# A nanobody interface on methionine–tRNA ligase

The binder covers a surface of strands and adjoining loops on methionine–tRNA ligase from an uncultured Clostridium species, where charged side chains lie among hydrophobic ones and glycines leave backbone exposed. Nothing here has been assayed: all structures and effects on binding are computed predictions.

Target sequence, possibly a single domain of the enzyme: MDYDTFSKVEMRVAKVTACEKMKESRKLLKLTVFDGERERTILSGIAKWYEPEHLIGKQVGIVANLAPRPMMSGKYLSEGMILAADTADGGAAVFFFNDDVLPGSRIH

Starting binder, a 114-residue nanobody (VHH): QVQLVESGGGLVQAEGSLRLSCLVSGDTSGALNMGWYRQAPGKQREFVARITNGGTTEYADSVRGRFTISKDNSKKTLYLQMGSLQPEDTAVYYCRLVDWLIYWGQGTQVTVSS

Co-folded model of the target and the binder:
């Protein structure tokens, strides 16, 4: 993949402004994040490893230009993807920014 | 609605071979970023092997040189060729897909007798 192709993927900093467990799924968290321009809703399959109170106020990486995806039989529309890495046991680890960054900053 | 179905497990003598398969069905992105994990009784689940959609492979040190991960994109199937099996390879083997979510198969038992 060349740099021009890579640069078309929009990864951005987003601030988690709300987060809740979903009654309908043990796997999903419903996050509201500020992407620098607007709030968006993202459903993420990280509920097994993260509690809402530990995510609220954090700044995470998102893929901002994925097509919105209907989830839970169309009841919810997920507007992006939280960046995460594999753990040794096959779970997921979200990374957080340790320096002050602005929501909406491009990740490169 | 996404399902991963493992097959090919069973009982085999030490130094024997097995080939595991995992069929992906349902509404996925079509990318096959997949892996095998295993869990022996009383132990934590551990990484065995993974393959990226582009075909790059990675193996746990304990299986390198004995196991081969592969896939067939047209059949939406992941494989694990296991050779030189030892009793410590006894475990339930799980197929894992990283797509929009992380999906797991039901597991298939591999038992290696001494």

Residues are numbered sequentially along each chain, not by an antibody scheme. Each variant is built on and compared with the baseline, the best design up to that point.

## The CDR3 loop and its neighbours

The first variant combines Trp100→Tyr and Leu101→Tyr in the binder's CDR3. Trp100 rests on target Leu66, Arg69 and Met81, and Leu101 on target Leu28 and Met71. Engineered into the baseline, the pair is predicted to loosen binding. No reliable pose emerges, and neither swap can be blamed individually.

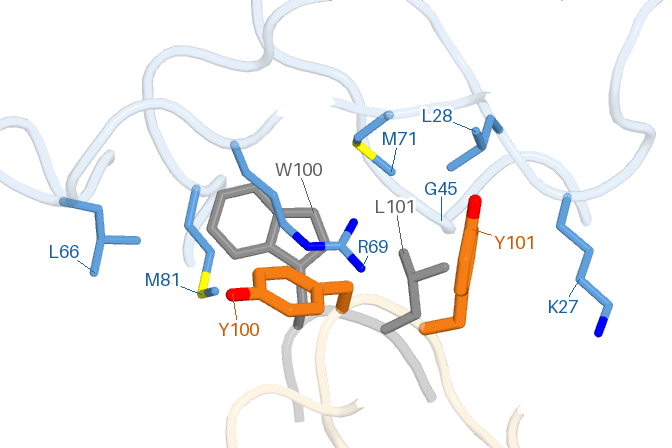
Trp100→Tyr and Leu101→Tyr near target Leu28, Arg69, Met71 and Met81, with old side chains gray, new ones orange and target residues blue. Throughout, dashed lines are the polar contacts of just the one model drawn; a bond that most other predictions lack is treated as absent in the text.

Asn33→Ser, at a CDR1 position with no steady target contact, is paired with Trp100→Phe, which again replaces the ring lying on target Leu66, Arg69 and Met81. When introduced together, they have essentially no predicted effect on binding. Ser33 stays unengaged, while Phe100 lies against target Leu43, Arg69, Met71, Ser78 and Met81, suggesting that a smaller ring suffices.

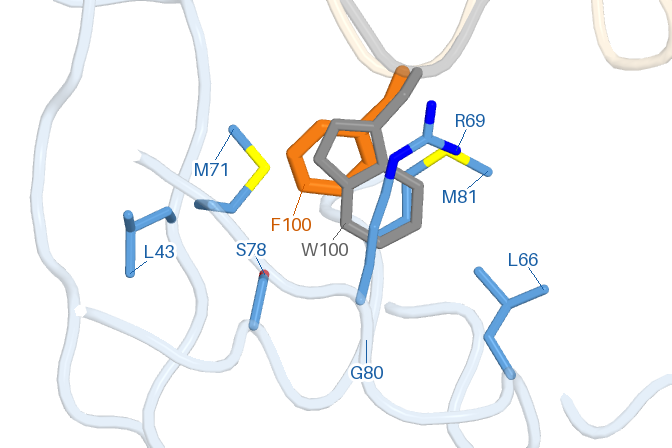
Trp100→Phe among target Leu43, Leu66, Arg69, Met71 and Met81.

Leu101→Met alters the side chain touching target Leu28 and Met71. After this swap, the binder is expected to match the baseline in affinity. Met101 meets target Lys27 and Leu28, and binder Trp100 leaves target Leu66. One flexible hydrophobe apparently substitutes for another.

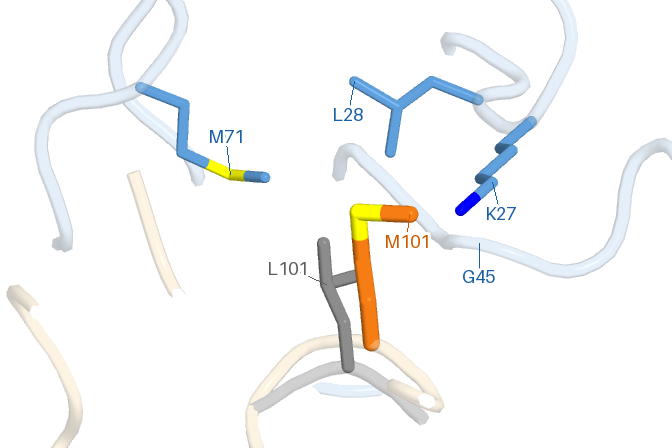
Leu101→Met beside target Lys27, Leu28 and Met71.

Val98→Tyr changes a CDR3 residue that only grazes target Asp86. The prediction flags a large loss of affinity. The variant cannot be placed with confidence, perhaps because a ring needs more room than this position offers.

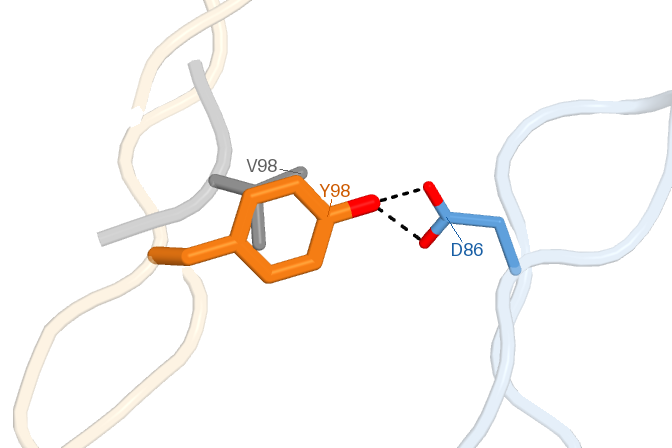
Val98→Tyr beside target Asp86.

Leu101→Gln puts an amide where leucine contacts target Leu28 and Met71. Versus the baseline, the variant is predicted to bind about equally well. Gln101 still leans on Leu28, so this site seems to accept an uncharged polar group.

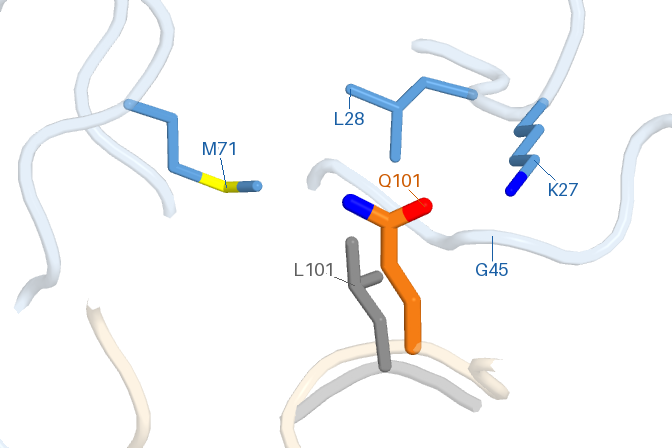
Leu101→Gln near target Lys27, Leu28 and Met71.

## Around target Asp86 and Leu28

Arg96→Lys replaces a CDR3 arginine that forms a salt bridge with target Asp86, lies against target Gly90 and hydrogen-bonds to the backbone of Gly90 and Gly91. Relative to the baseline, the swap yields a poorer predicted binder. Its pose is uncertain. Lysine keeps the charge but probably cannot span the partners reached by arginine's broad guanidinium group.

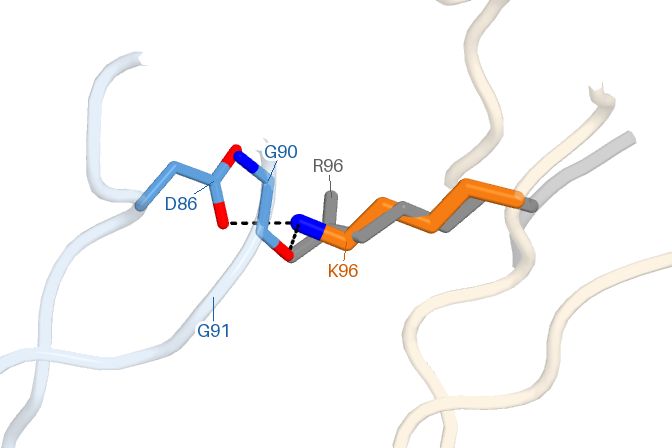
Arg96→Lys with target Asp86, Gly90 and Gly91.

Arg50→Tyr changes the CDR2 residue that also forms a salt bridge with target Asp86. Engineered into the baseline, it greatly loosens modelled binding. No dependable pose is found. A neutral ring cannot pair with the carboxylate as arginine does, which is the likely cost.

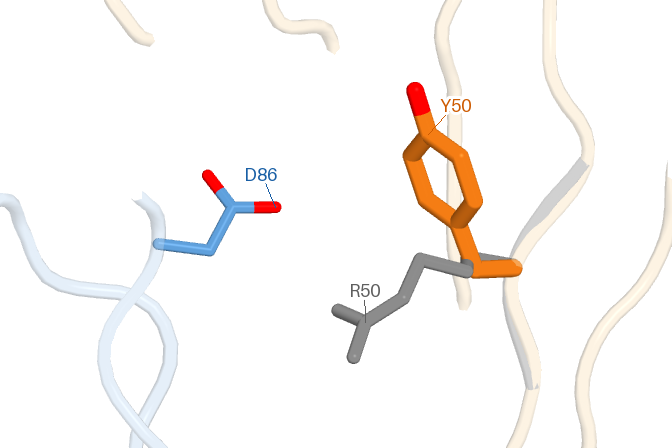
Arg50→Tyr near target Asp86, with the variant laid onto the baseline pose.

Leu101→Arg brings a positive charge to the binder's contact with target Leu28 and Met71. When introduced, it is predicted to impair binding severely, and the pose is left unresolved. Since methionine and glutamine are tolerated, the charge may be at fault, particularly with target Lys27 nearby.

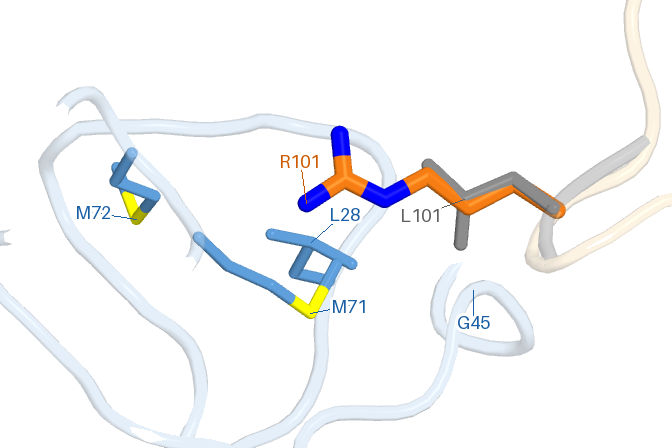
Leu101→Arg near target Leu28, Met71 and Met72, with the variant laid onto the baseline pose.

Arg96→Tyr substitutes a ring for the arginine linking target Asp86, Gly90 and Gly91. After this swap, the binder is expected to show a large loss in affinity. It has no credible pose. Tyrosine lacks both the charge and the guanidinium geometry, which may explain why it fares worse than lysine. The starting design remains the baseline.

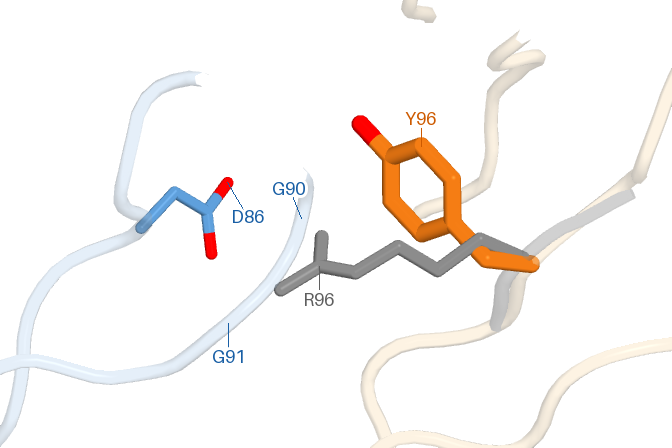
Arg96→Tyr near target Asp86, Gly90 and Gly91, with the variant laid onto the baseline pose.

## CDR1 and CDR3 near target Arg69

Gly30→Tyr adds a side chain at a CDR1 position without a steady target contact. The prediction flags a gain in affinity, and the variant becomes the baseline. Tyr30 lies against target Arg69, plausibly because an aromatic face suits a cationic side chain.

The wider interface also shifts. Binder Leu32 reaches target Met81, binder Ile102 meets target Gly91, and binder Trp100 forms a backbone hydrogen bond with target Gly45. Framework Arg45 of the binder loses its hydrogen bond to the backbone of target Asp89.

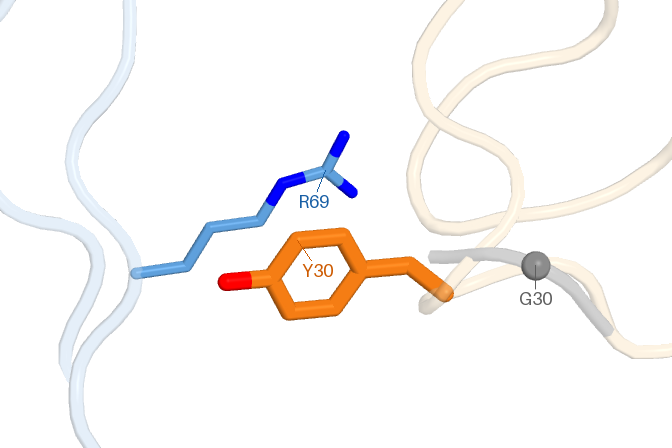
Gly30→Tyr beside target Arg69, with the Gly30 binder laid onto the variant's pose.

Leu101→Met is tested again, with the leucine now against target Lys27 and Leu28. Versus the baseline, it is predicted to bind about as well. Met101 touches target Leu28 and Gly45, apparently another even exchange.

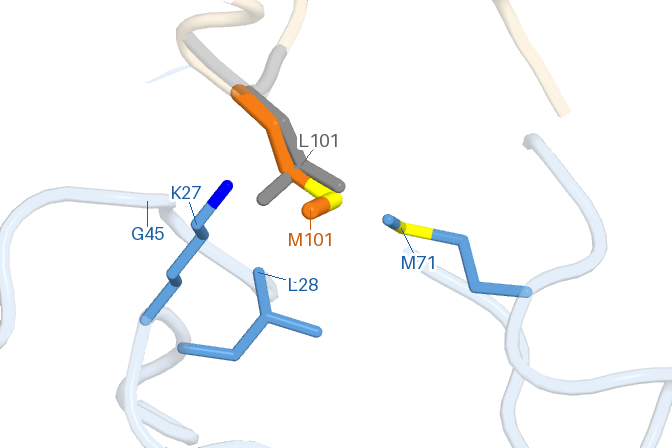
Leu101→Met near target Lys27, Leu28 and Gly45.

Leu32→Phe enlarges the CDR1 residue resting on target Met81. Relative to the baseline, the result is an equivalent binder by prediction. Phe32 holds no steady contact, suggesting that the leucine's packing contributes little.

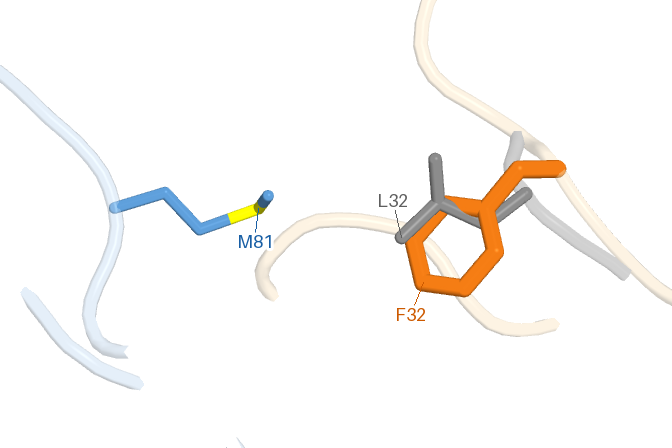
Leu32→Phe near target Met81.

Tyr103→Ser trims a CDR3 residue that has no consistent partner on the target. Engineered into the baseline, it preserves predicted binding. Ser103 is similarly unengaged, so the ring seems dispensable.

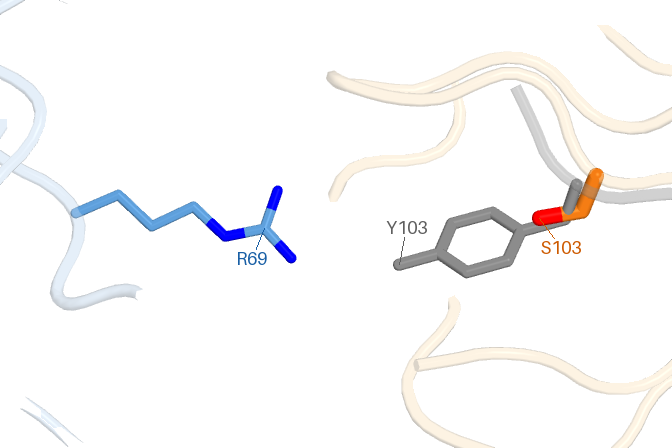
Tyr103→Ser, shown with target Arg69.

Trp100→Phe is now made alone. The tryptophan contacts target Leu66, Arg69, Met71 and Met81 and bonds through its backbone to target Gly45. When introduced, the swap has no appreciable effect on modelled binding. Phe100 keeps the backbone bond and touches target Leu28, Arg69 and Met71, while binder Leu32 leaves Met81. The larger indole appears to offer no net advantage.

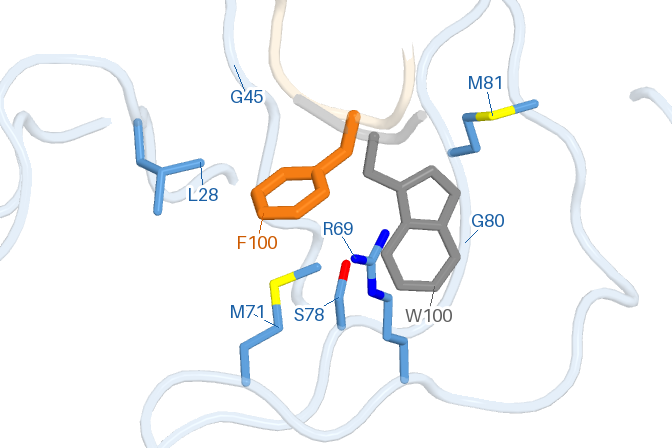
Trp100→Phe among target Leu28, Gly45, Arg69, Met71 and Met81.

## CDR3 against target Trp49 and Gly91

Ile102→Asn places a polar side chain where the binder's isoleucine sits against target Trp49 and Gly91. After this swap, the binder is expected to lose affinity. Asn102 makes a backbone hydrogen bond to target Lys27 but gives up the packing, a likely part of the cost. Binder Leu32 also leaves target Met81, and binder Arg96 loses its bond to Gly91.

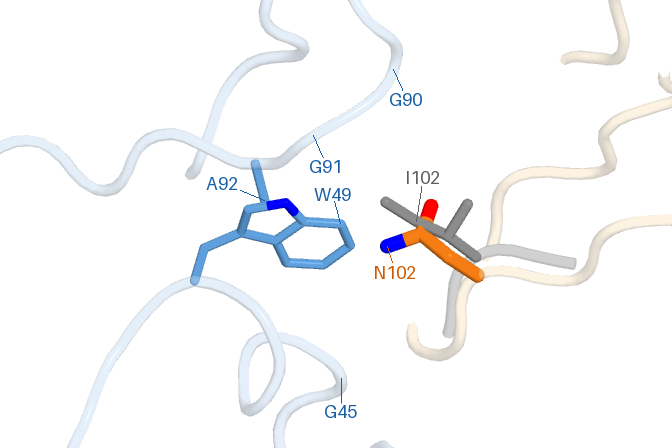
Ile102→Asn near target Trp49, Gly90, Gly91 and Ala92.

Ile102→Leu moves the branch point of the same side chain on target Trp49 and Gly91. The prediction flags a loss of affinity. Leu102 touches both residues and target Ala92, and binder Arg45 regains its bond to target Asp89, but binder Leu32 and Arg96 lose the same contacts as with asparagine. Isoleucine's shape, beyond its hydrophobicity, may help seat the loop.

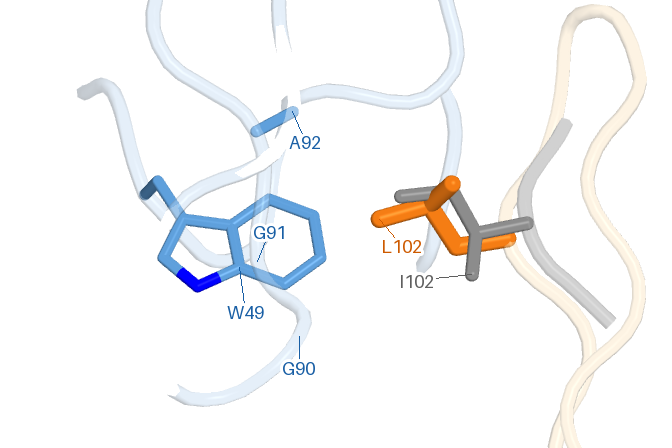
Ile102→Leu near target Trp49, Gly90, Gly91 and Ala92.

## Between target Arg69 and Asp86

Trp100→Asp puts a small acid in place of the ring that contacts target Leu66, Arg69, Met71 and Met81, at the position whose backbone bonds to target Gly45. Versus the baseline, the variant is predicted to bind far better, and it becomes the baseline. Asp100 retains the backbone bond and the Met71 contact and forms a salt bridge with Arg69. Binder Ile102 adds a backbone hydrogen bond to target Lys27. Charge complementarity is probably worth more here than aromatic bulk.

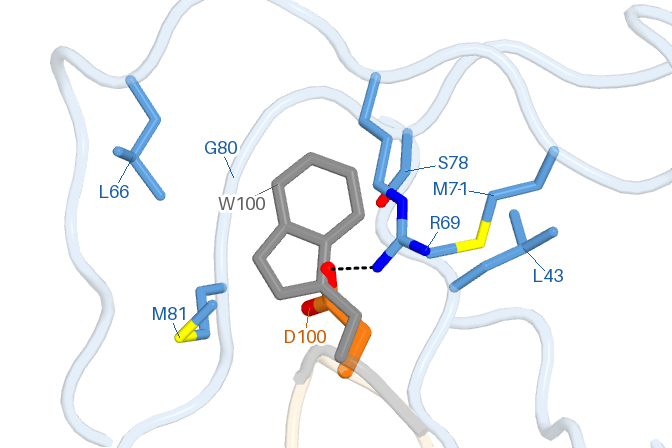
Trp100→Asp among target Leu66, Arg69, Met71 and Met81.

Asn33→Thr changes a CDR1 residue that, in this baseline, hydrogen-bonds to target Asp86. Relative to the baseline, it gives an equivalent predicted binder. Thr33 has no steady contact, and binder Arg96 loses its bond to target Gly91. The contacts do not explain why these losses carry no evident cost.

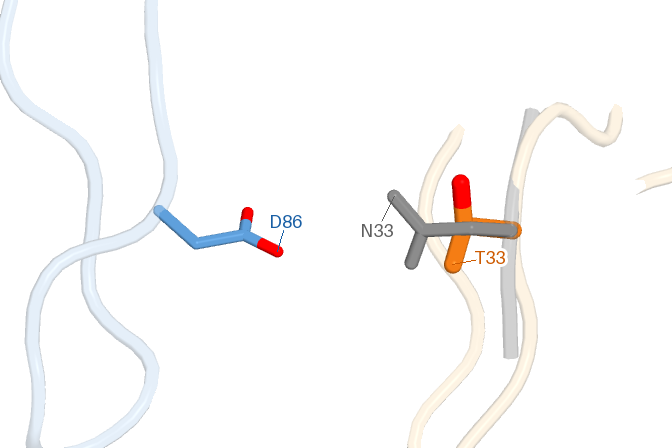
Asn33→Thr near target Asp86.

Val98→Asn is combined with Leu101→Met. The valine only brushes target Asp86, while the leucine rests on target Lys27 and Leu28. Engineered into the baseline, the pair is predicted to tighten binding, and both swaps are kept.

Asn98 hydrogen-bonds to Asp86, and Met101 stays on Leu28. Binder Asp100 loses its salt bridge with target Arg69 but touches target Met81, and binder Asp99 gains a backbone hydrogen bond to Arg69. Leu101→Met was neutral in earlier baselines, which hints at Asn98, but no variant isolates its contribution.

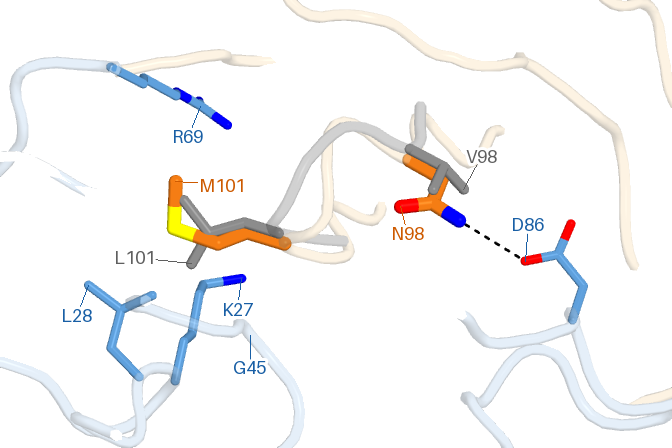
Val98→Asn and Leu101→Met with target Lys27, Leu28, Arg69 and Asp86.

## The complete interface

The best design carries Gly30→Tyr, Val98→Asn, Trp100→Asp and Leu101→Met. It is predicted to bind far better than the starting nanobody, with a confidently modelled interface.

Final sequence: QVQLVESGGGLVQAEGSLRLSCLVSGDTSYALNMGWYRQAPGKQREFVARITNGGTTEYADSVRGRFTISKDNSKKTLYLQMGSLQPEDTAVYYCRLNDDMIYWGQGTQVTVSS

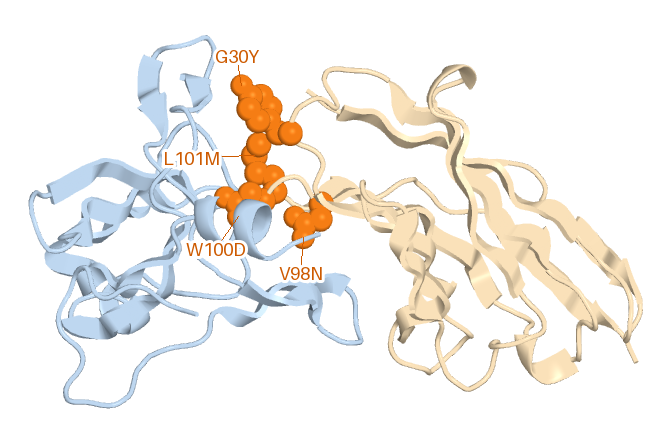
The whole final complex, with the target pale blue, the binder pale orange and side chains that differ from the start as orange spheres.

The predictions favor surrounding target Asp86 with positive charges and hydrogen-bond donors. Binder Arg50 and Arg96 supply the salt bridges, supported by Asn33 and Asn98. Arg96 also bonds to the backbone of target Gly90 and Gly91, beside the framework packing of binder Tyr37 and Trp104.

Around target Arg69, they favor an aromatic residue at binder position 30 and acidic residues in CDR3. Asp99 holds the salt bridge in the final model, while Asp100 bonds through its backbone to target Gly45. Binder position 102 is best served by isoleucine against target Trp49 and Gly91. Position 101 accepts leucine, methionine or glutamine against target Leu28, and positions 32, 33 and 103 tolerate the swaps tried.

The predictions argue against replacing Arg50 or Arg96, even with lysine at 96. They also disfavor tyrosine at 98, arginine at 101, paired tyrosines at 100 and 101, and asparagine or leucine at 102.